The binder covers a surface made of a helix, neighbouring strands and several loops on uS8, a small ribosomal subunit protein from the Parcubacteria group. Every structure and binding outcome here comes from computation, not experiment.

Target sequence: MVMDTISNMIIQIKNAGDAGHDRVSVPYSKLKNSIALVLKKEHFIKDFEVKEKPARPNGRSGGGKKVLAINLFMENRIPKIKGVKRISKPSKRIYKKFSEIRPVKNGYGALILSTSQGIMSGRDARRAKLGGEALFSIW

Starting binder: QNNEDSDEFYFEFLNFYQKYQLMKYYEKKAKAKGKGDDDDDDYFYFDEEDQQLYFQQALEMFKKMKAQQ

Here is the predicted structure of the unmutated complex.
């Protein structure tokens, strides 16, 4: 089974909120940056930035590597994000036509897709009449 | 055991991995309790090497659990 970097990202976000943290960092990638942009636009995360992690002694350090530092919405130690669900898996990608895109949680959640024009929400993909690979849903 | 490629197996594994990753976070925090009581303990992070290691450990444990059923 191949490591699923998208699942790692969304699982870390969910776990951070469940652990009472309003900050989570993941190893940087262009894909993860694109996902974070959409999550911010859809108001599931407060903000994010790219930071360089300081070096540590020993070969296990992440020194000089970039991280994507994400700020989460929290109210009274309760995270805004209530759930995440992976839709595609590395061995079986699930594609949807724009007409097949349905609201998530009656419109309070979002579907995140990879389209020919980049990562976008299901709402934006449907408005643009674009289909794509359904990556995950969040609510 | 022939269901290892099924959607049910993969998504059930992801639920297991989520709990495993959280457990590893608290283990790391407990080992650092003599030093990590400041703001650096207010964020959730694993480097790529640890992510790969914990994912594989969780997968092997999950496979053993399913094989024993």
């Amino acid at each position: 089974m191949v490591m699923d970097t998208i699942s790692n990202m969304i699982i870390q976000i969910k776990n951070a909120g469940d652990a009472g943290h309003d900050r989570v960092s993941v190893p940087y990638s262009k894909l993860k940056n694109s996902i974070a942009l959409v999550l911010k636009k859809e108001h599931f995360i407060k903000d994010f930035e790219v930071k360089e992690k300081p070096a540590r002694p020993n070969g296990r350090s992440g020194g000089g590597k970039k991280v994507l530092a994400i700020n989460l919405f929290m109210e009274n130690r309760i995270p805004k994000i209530k759930g995440v669900k992976r839709i595609s898996k590395p061995s079986k990608r699930i594609y949807k036509k724009f007409s097949e895109i349905r609201p998530v949680k009656n419109g309070y959640g979002a579907l995140i897709l990879s389209t020919s024009q980049g990562i976008m929400s299901g709402r934006d993909a449907r408005r643009a009449k674009l289909g794509g690979e359904a990556l995950f849903s969040i609510w | 055991q022939n269901n290892e490629d099924s959607d049910e197996f993969y998504f059930e594994f992801l639920n297991f991995y989520q709990k495993y990753q959280l457990m590893k976070y608290y283990e790391k925090k407990a080992k650092a309790k003599g030093k990590g009581d400041d703001d650096d303990d207010d964020y959730f992070y694993f480097d790529e090497e640890d992510q790969q290691l914990y994912f594989q450990q969780a997968l092997e444990m999950f496979k053993k659990m399913k094989a024993q059923q």

The binder's first helix runs along the target's helix, its loop meets the strand around target Ser25, and its second helix reaches target Met1 and Pro27. Each step tests a few swaps on the incumbent, the best design so far.

## Step 1: Positions 10, 13 and 59

Does swapping tyrosine 10 to lysine, phenylalanine 13 to methionine and leucine 59 to tyrosine undermine the incumbent's predicted binding?

Result: Yes, severely. No reliable bound structure emerges. All three original residues touch target Met1, and binder Tyr10 also hydrogen-bonds to target Asp4 and lies against Lys89. Lysine may be repelled there, though any of the swaps could be responsible.

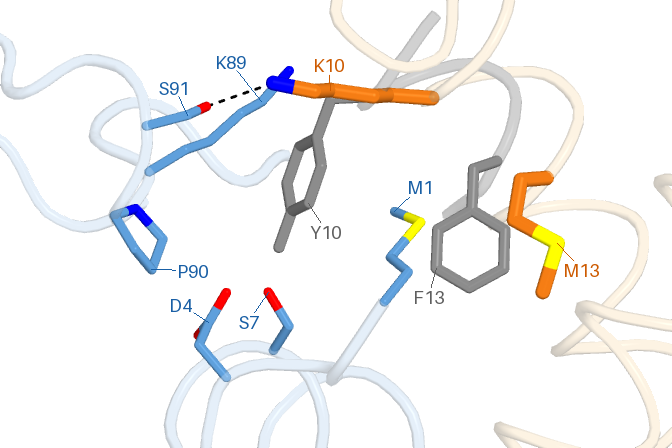
Tyrosine 10 to lysine and phenylalanine 13 to methionine near target Met1, Asp4 and Lys89, with old side chains gray, new ones orange and target residues blue. Only one of the repeated predictions is pictured each time, with dashes for its possible hydrogen bonds; some don't hold up in repeat predictions, and the text doesn't count them.

## Step 2: Positions 10 and 48

Do tyrosine 10 to proline and glutamate 48 to lysine reduce predicted affinity?

Result: Yes, it seems to fall sharply. The binder cannot be placed confidently. Proline lacks the hydroxyl to bond with target Asp4 and may distort the first helix, while lysine reverses a charge beside target Pro27.

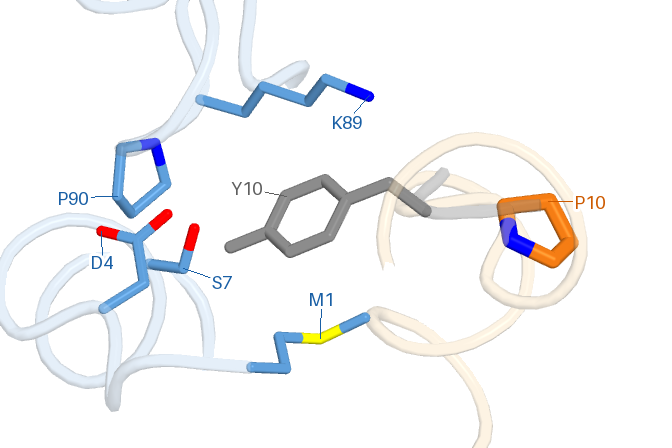
Tyrosine 10 to proline, overlaid on the earlier design's pose, near target Met1, Asp4 and Lys89.

## Step 3: Positions 21 and 44

Do glutamine 21 to leucine and phenylalanine 44 to tyrosine hurt or help modelled binding?

Result: Neither. Binder Leu21 gives up glutamine's hydrogen bond to target Asn15. Binder Tyr44 forms one with that same residue while keeping the ring against target Gln12, Ala16 and Val24. Gain and loss may cancel, and the incumbent stays.

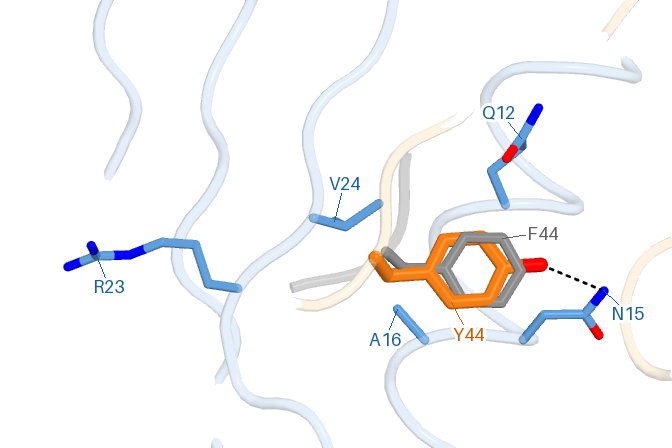
Phenylalanine 44 to tyrosine among target Gln12, Asn15, Ala16 and Val24.

## Step 4: Positions 13, 17 and 22

Do phenylalanine 13 to glutamine, tyrosine 17 to glutamine and leucine 22 to phenylalanine undermine the modelled interface?

Result: Yes, badly. The complex becomes too uncertain to interpret. The glutamines replace rings that cover target Met1, Asn8 and Ile11, probably costing nonpolar contact, and the bulkier binder Phe22 may crowd target Asn15.

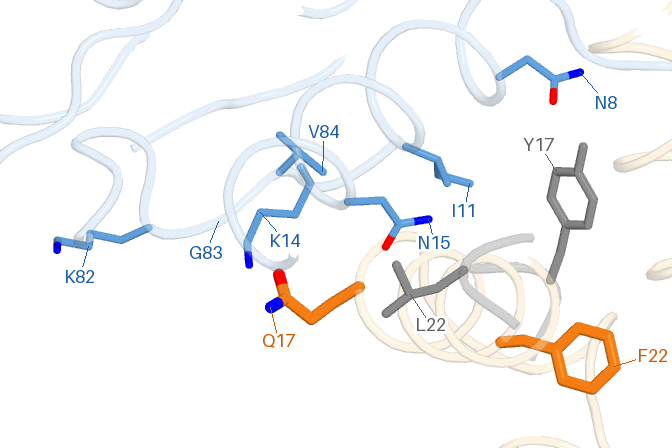
Tyrosine 17 to glutamine and leucine 22 to phenylalanine, overlaid on the earlier pose, near target Asn8, Ile11 and Asn15.

## Step 5: Positions 44 and 59

Do phenylalanine 44 to arginine and leucine 59 to aspartate lower expected affinity?

Result: Yes, it appears to drop steeply. No trustworthy pose remains. Binder Phe44 normally nestles against target Ala16 and Val24, and binder Leu59 against target Met1. Both swaps bring charge to nonpolar contacts, a likely penalty.

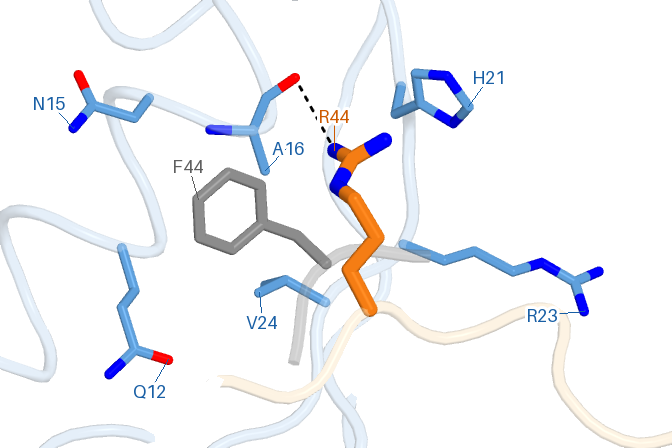
Phenylalanine 44 to arginine near target Gln12, Ala16 and Val24.

## Step 6: Positions 22, 47 and 52

Is predicted binding hurt or helped by leucine 22 to isoleucine, aspartate 47 to glutamate and glutamine 52 to phenylalanine?

Result: Greatly hurt. The binder finds no dependable placement. In the incumbent, Leu22 meets target Asn15, Gln52 meets target Met3, and Asp47 only grazes the target. These modest contacts do not explain so large a loss.

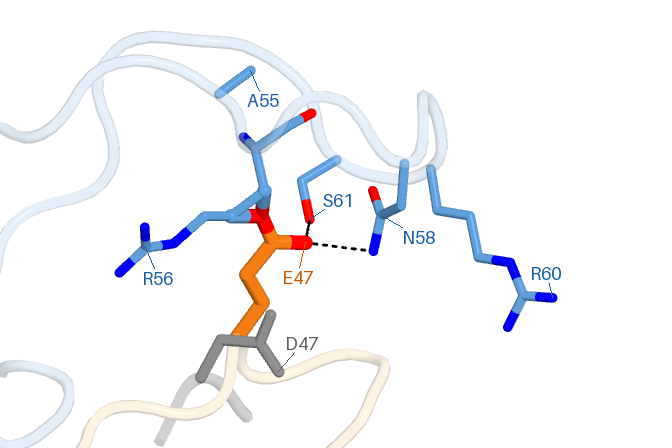
Aspartate 47 to glutamate near target Arg56 and Arg60.

## Step 7: Positions 21, 45 and 47

Do glutamine 21 to glutamate, tyrosine 45 to asparagine and aspartate 47 to glutamate undermine the incumbent's computed fit?

Result: Yes, heavily. The bound arrangement is unresolved. Binder Tyr45 spans target Ser25, Lys53 and Val67, a surface that asparagine is probably too small to cover. Glutamate also cannot donate a side-chain hydrogen bond to target Asn15 as binder Gln21 can.

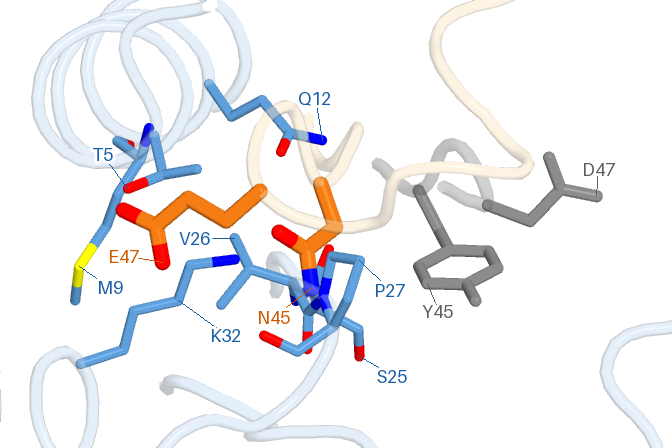
Tyrosine 45 to asparagine and aspartate 47 to glutamate, overlaid on the earlier pose, near target Ser25, Val26 and Pro27.

## Step 8: Positions 11 and 55

Do phenylalanine 11 to tyrosine and phenylalanine 55 to methionine reduce predicted affinity?

Result: No, it seems to increase. Binder Tyr11 keeps its ring against target Arg86, reaches Lys89 and hydrogen-bonds to the backbone of Ile87. The flexible binder Met55 contacts target Met1 and Asp4, where phenylalanine meets Met3. Either change could help, and both carry forward in the new incumbent.

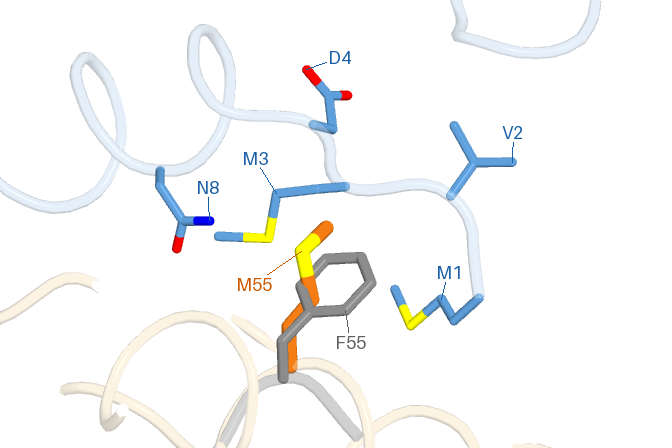
Phenylalanine 55 to methionine near target Met1, Met3 and Asp4.

## Step 9: Positions 18 and 42

Do glutamine 18 to methionine and aspartate 42 to asparagine hurt or help modelled binding?

Result: They hurt. Binder Met18 preserves contact with target Ile11 and adds Lys14, while binder position 42 stays marginal. However, binder Gln21, Phe44 and Phe46 each lose an interaction with target Gln12, which may explain the decline.

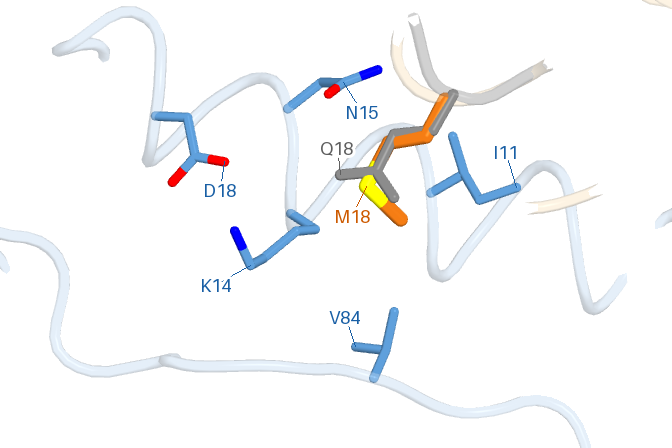
Glutamine 18 to methionine near target Ile11, Lys14 and Asn15.

## Step 10: Positions 21, 45 and 46

Do glutamine 21 to histidine, tyrosine 45 to glycine and phenylalanine 46 to valine undermine predicted binding?

Result: Yes, by a wide margin. Binder Gly45 abandons tyrosine's broad contact around target Ser25 and Val67, binder Val46 does not hold target Gln12, and binder His21 lacks the hydrogen bond to target Asn15. Together with step 7, this suggests that the loop needs bulk at position 45.

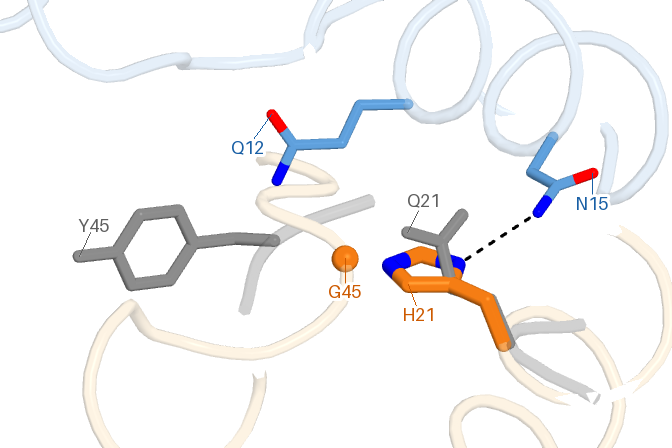
Tyrosine 45 to glycine and glutamine 21 to histidine, with the old binder overlaid on the new pose, near target Gln12 and Asn15.

## Step 11: Positions 10, 29 and 47

Does expected affinity fall with tyrosine 10 to alanine, lysine 29 to leucine and aspartate 47 to glutamate?

Result: Yes, apparently a long way. Binder Ala10 still touches target Lys89 but loses Pro90 and the hydrogen bond to Asp4. Nearby, binder Leu14 lets go of target Ser7 and Arg86. Binder Glu47 gains a salt bridge to target Arg56, and Leu29 makes no lasting contact. A loosened first helix plausibly outweighs the new charge pair.

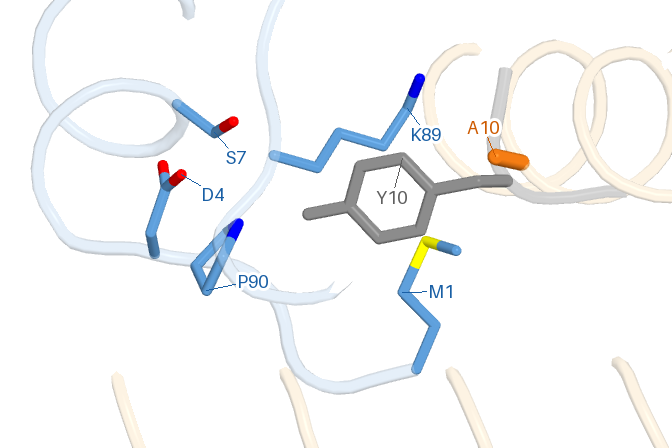
Tyrosine 10 to alanine near target Asp4, Lys89 and Pro90.

## Step 12: Positions 14, 25 and 39

Do leucine 14 to threonine, tyrosine 25 to phenylalanine and aspartate 39 to threonine hurt or help computed binding?

Result: They hurt substantially. Binder Thr14 touches target Met3 in place of Ser7 and Arg86, and binder Tyr10 and Tyr11 lose their usual hydrogen bonds, suggesting a shifted helix. Binder Phe25 still rests on target His21 but has no hydroxyl to bond with it. Binder position 39 has no steady contact either way.

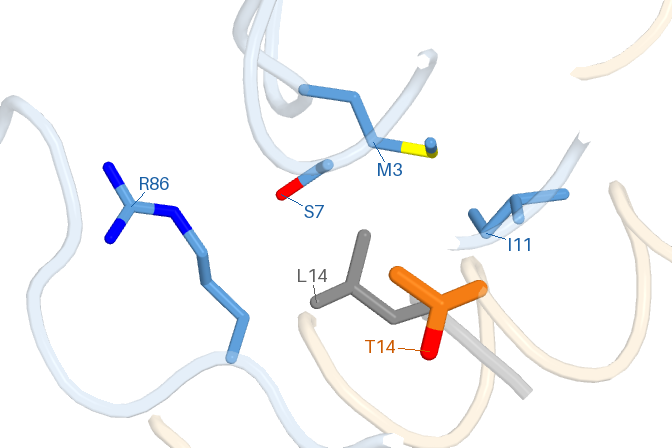
Leucine 14 to threonine near target Met3, Ser7 and Arg86.

## Step 13: Positions 18 and 48

Do glutamine 18 to aspartate and glutamate 48 to aspartate undermine the modelled interface?

Result: Yes, markedly. Binder Asp18 gains a salt bridge to target Lys14 and a hydrogen bond to Asn15 but leaves Ile11. Binder Asp48 keeps its contact with target Pro27. Packing also slips at binder Tyr10, Leu14 and Tyr17, so the new polar bonds may come at the expense of fit.

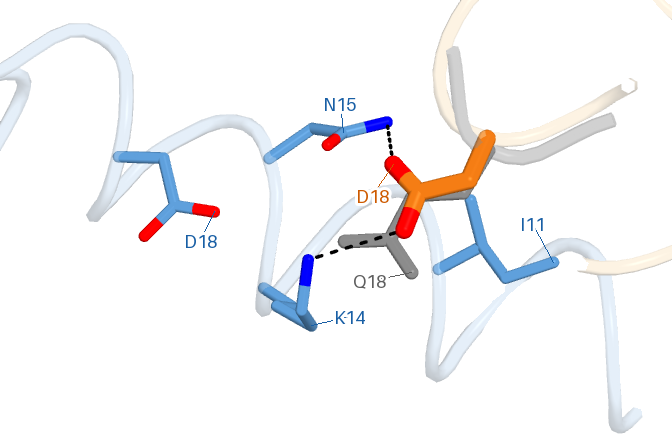
Glutamine 18 to aspartate near target Ile11, Lys14 and Asn15.

## Step 14: Positions 17, 48 and 56

Do tyrosine 17 to lysine, glutamate 48 to aspartate and glutamine 56 to glutamate reduce predicted affinity?

Result: Yes, it seems to plunge. No convincing complex forms. Binder Tyr17 both bonds to target Asn8 and covers Ile11, and lysine may lack the shape to do both. The other swaps, beside target Pro27 and Met1, could also contribute.

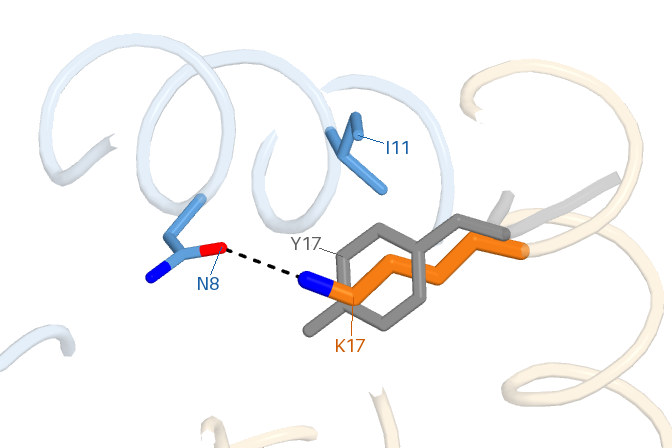
Tyrosine 17 to lysine near target Asn8 and Ile11.

## Step 15: Positions 5 and 42

Is modelled binding hurt or helped by aspartate 5 to glutamate and aspartate 42 to asparagine?

Result: Neither. Both binder positions have little or no target contact before or after, and the incumbent stays. Since Asn42 is tolerated here, Met18 becomes the likelier cause of the decline in step 9.

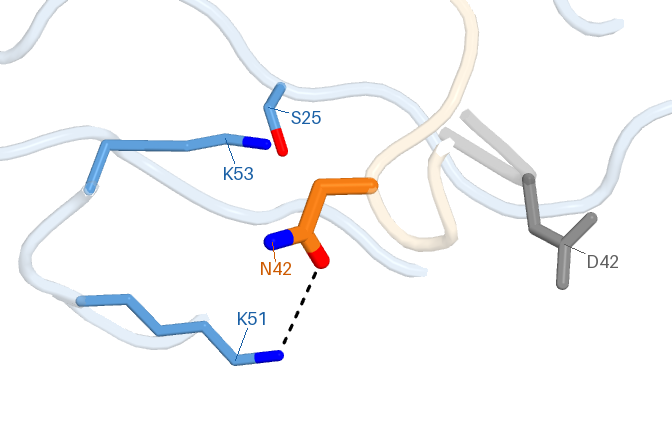
Aspartate 42 to asparagine, with the old binder overlaid on the new pose, near target Ser25, Lys51 and Lys53.

## Step 16: Positions 11, 26 and 43

Do tyrosine 11 to histidine, tyrosine 26 to arginine and tyrosine 43 to glutamate undermine predicted binding?

Result: No, the variant keeps pace. Binder Glu43 trades tyrosine's contacts with target Arg23 and Lys51 for a hydrogen bond to Ser25 and a salt bridge to Lys53. Binder His11 bonds to the backbone of target Arg86 but packs less, and Arg26 has no stable partner. Binder Asp7 loses its salt bridges, perhaps offsetting any gain. The incumbent stays.

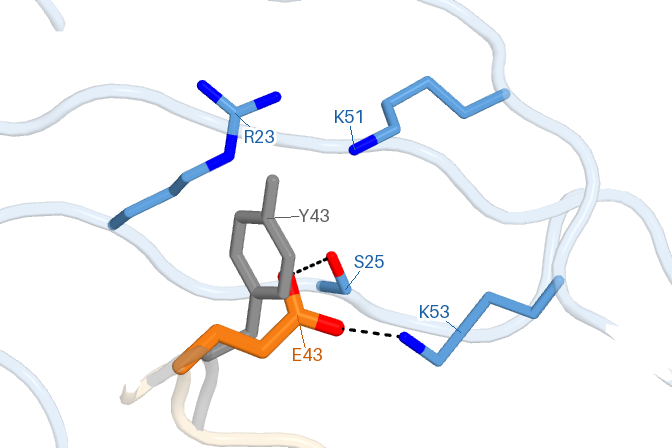
Tyrosine 43 to glutamate near target Arg23, Ser25, Lys51 and Lys53.

## Step 17: Positions 11 and 13

Do tyrosine 11 to tryptophan and phenylalanine 13 to tryptophan lower expected affinity?

Result: Yes, it appears much weaker. Binder Trp11 meets target Lys85, giving up Arg86, Lys89 and the hydrogen bond to Ile87. Binder Trp13 adds target Met3 to its Met1 contact, but binder Tyr17 stops packing against target Asn8 and Ile11. The larger rings may displace the helix.

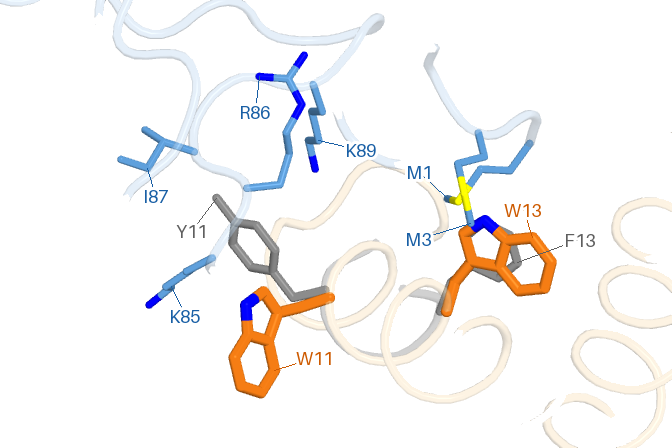
Tyrosine 11 and phenylalanine 13 to tryptophan near target Met1, Met3, Lys85 and Arg86.

## Step 18: Positions 42, 43 and 44

Do aspartate 42 to asparagine, tyrosine 43 to glutamate and phenylalanine 44 to tyrosine hurt or help predicted binding?

Result: They help. Binder Glu43 again engages target Ser25 and Lys53, Tyr44 adds a hydrogen bond to target Asn15, and Asn42 stays peripheral. Binder Asp47 and Asp50 also gain salt bridges to target Arg56. Each swap appears in an earlier neutral step with different partners, so the credit belongs to the combination, which carries forward.

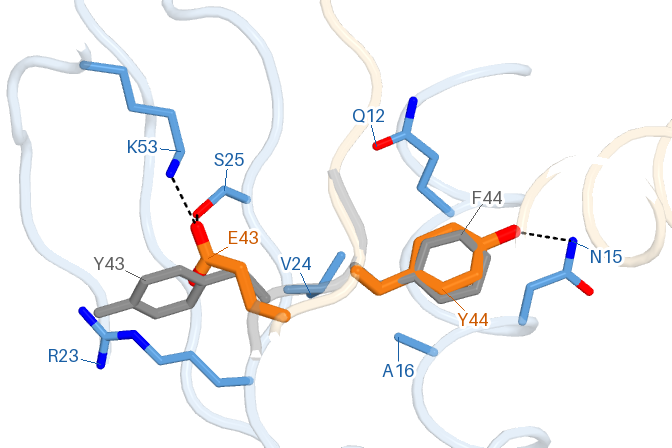
Phenylalanine 44 to tyrosine and tyrosine 43 to glutamate near target Asn15, Val24, Ser25 and Lys53.

## What the target wants

The best design combines the swaps from steps 8 and 18. Its modelled interface is confident, and its predicted binding is far better than the starting binder's.

Final binder: QNNEDSDEFYYEFLNFYQKYQLMKYYEKKAKAKGKGDDDDDNEYYFDEEDQQLYMQQALEMFKKMKAQQ

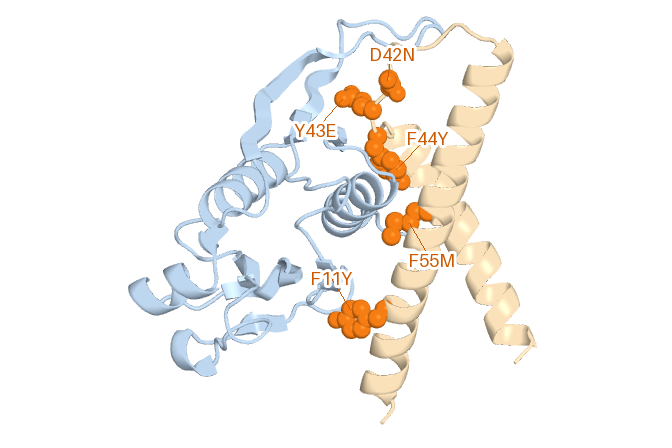
The final complex, with the target pale blue, the binder pale orange and side chains that differ from the start as orange spheres.

Because swaps are tested in groups, each preference is an inference. On the binder's first helix, the predictions favor tyrosines that both pack and hydrogen-bond: Tyr10 at target Asp4, Tyr11 at Arg86 and Ile87, Tyr17 at Asn8 and Ile11, and Tyr25 at His21. They also favor leucine at binder position 14, against target Ser7 and Arg86, and glutamine at 18, spanning target Ile11 and Asn15.

In the binder's loop, they favor rings at 44 and 45, covering the target around Ala16, Val24 and Val67. Acidic side chains suit the target's basic residues, with binder Glu43 facing Lys53, binder Asp47, Glu49 and Asp50 facing Arg56, and binder Asp7 facing Lys89 and Lys92. On the second helix, nonpolar Met55 and Leu59 cover target Met1.

The predictions argue against shrinking or charging the binder's rings at 10, 17, 44 and 45, putting proline in the first helix, placing tryptophans at both 11 and 13, or buying a salt bridge at the cost of close packing.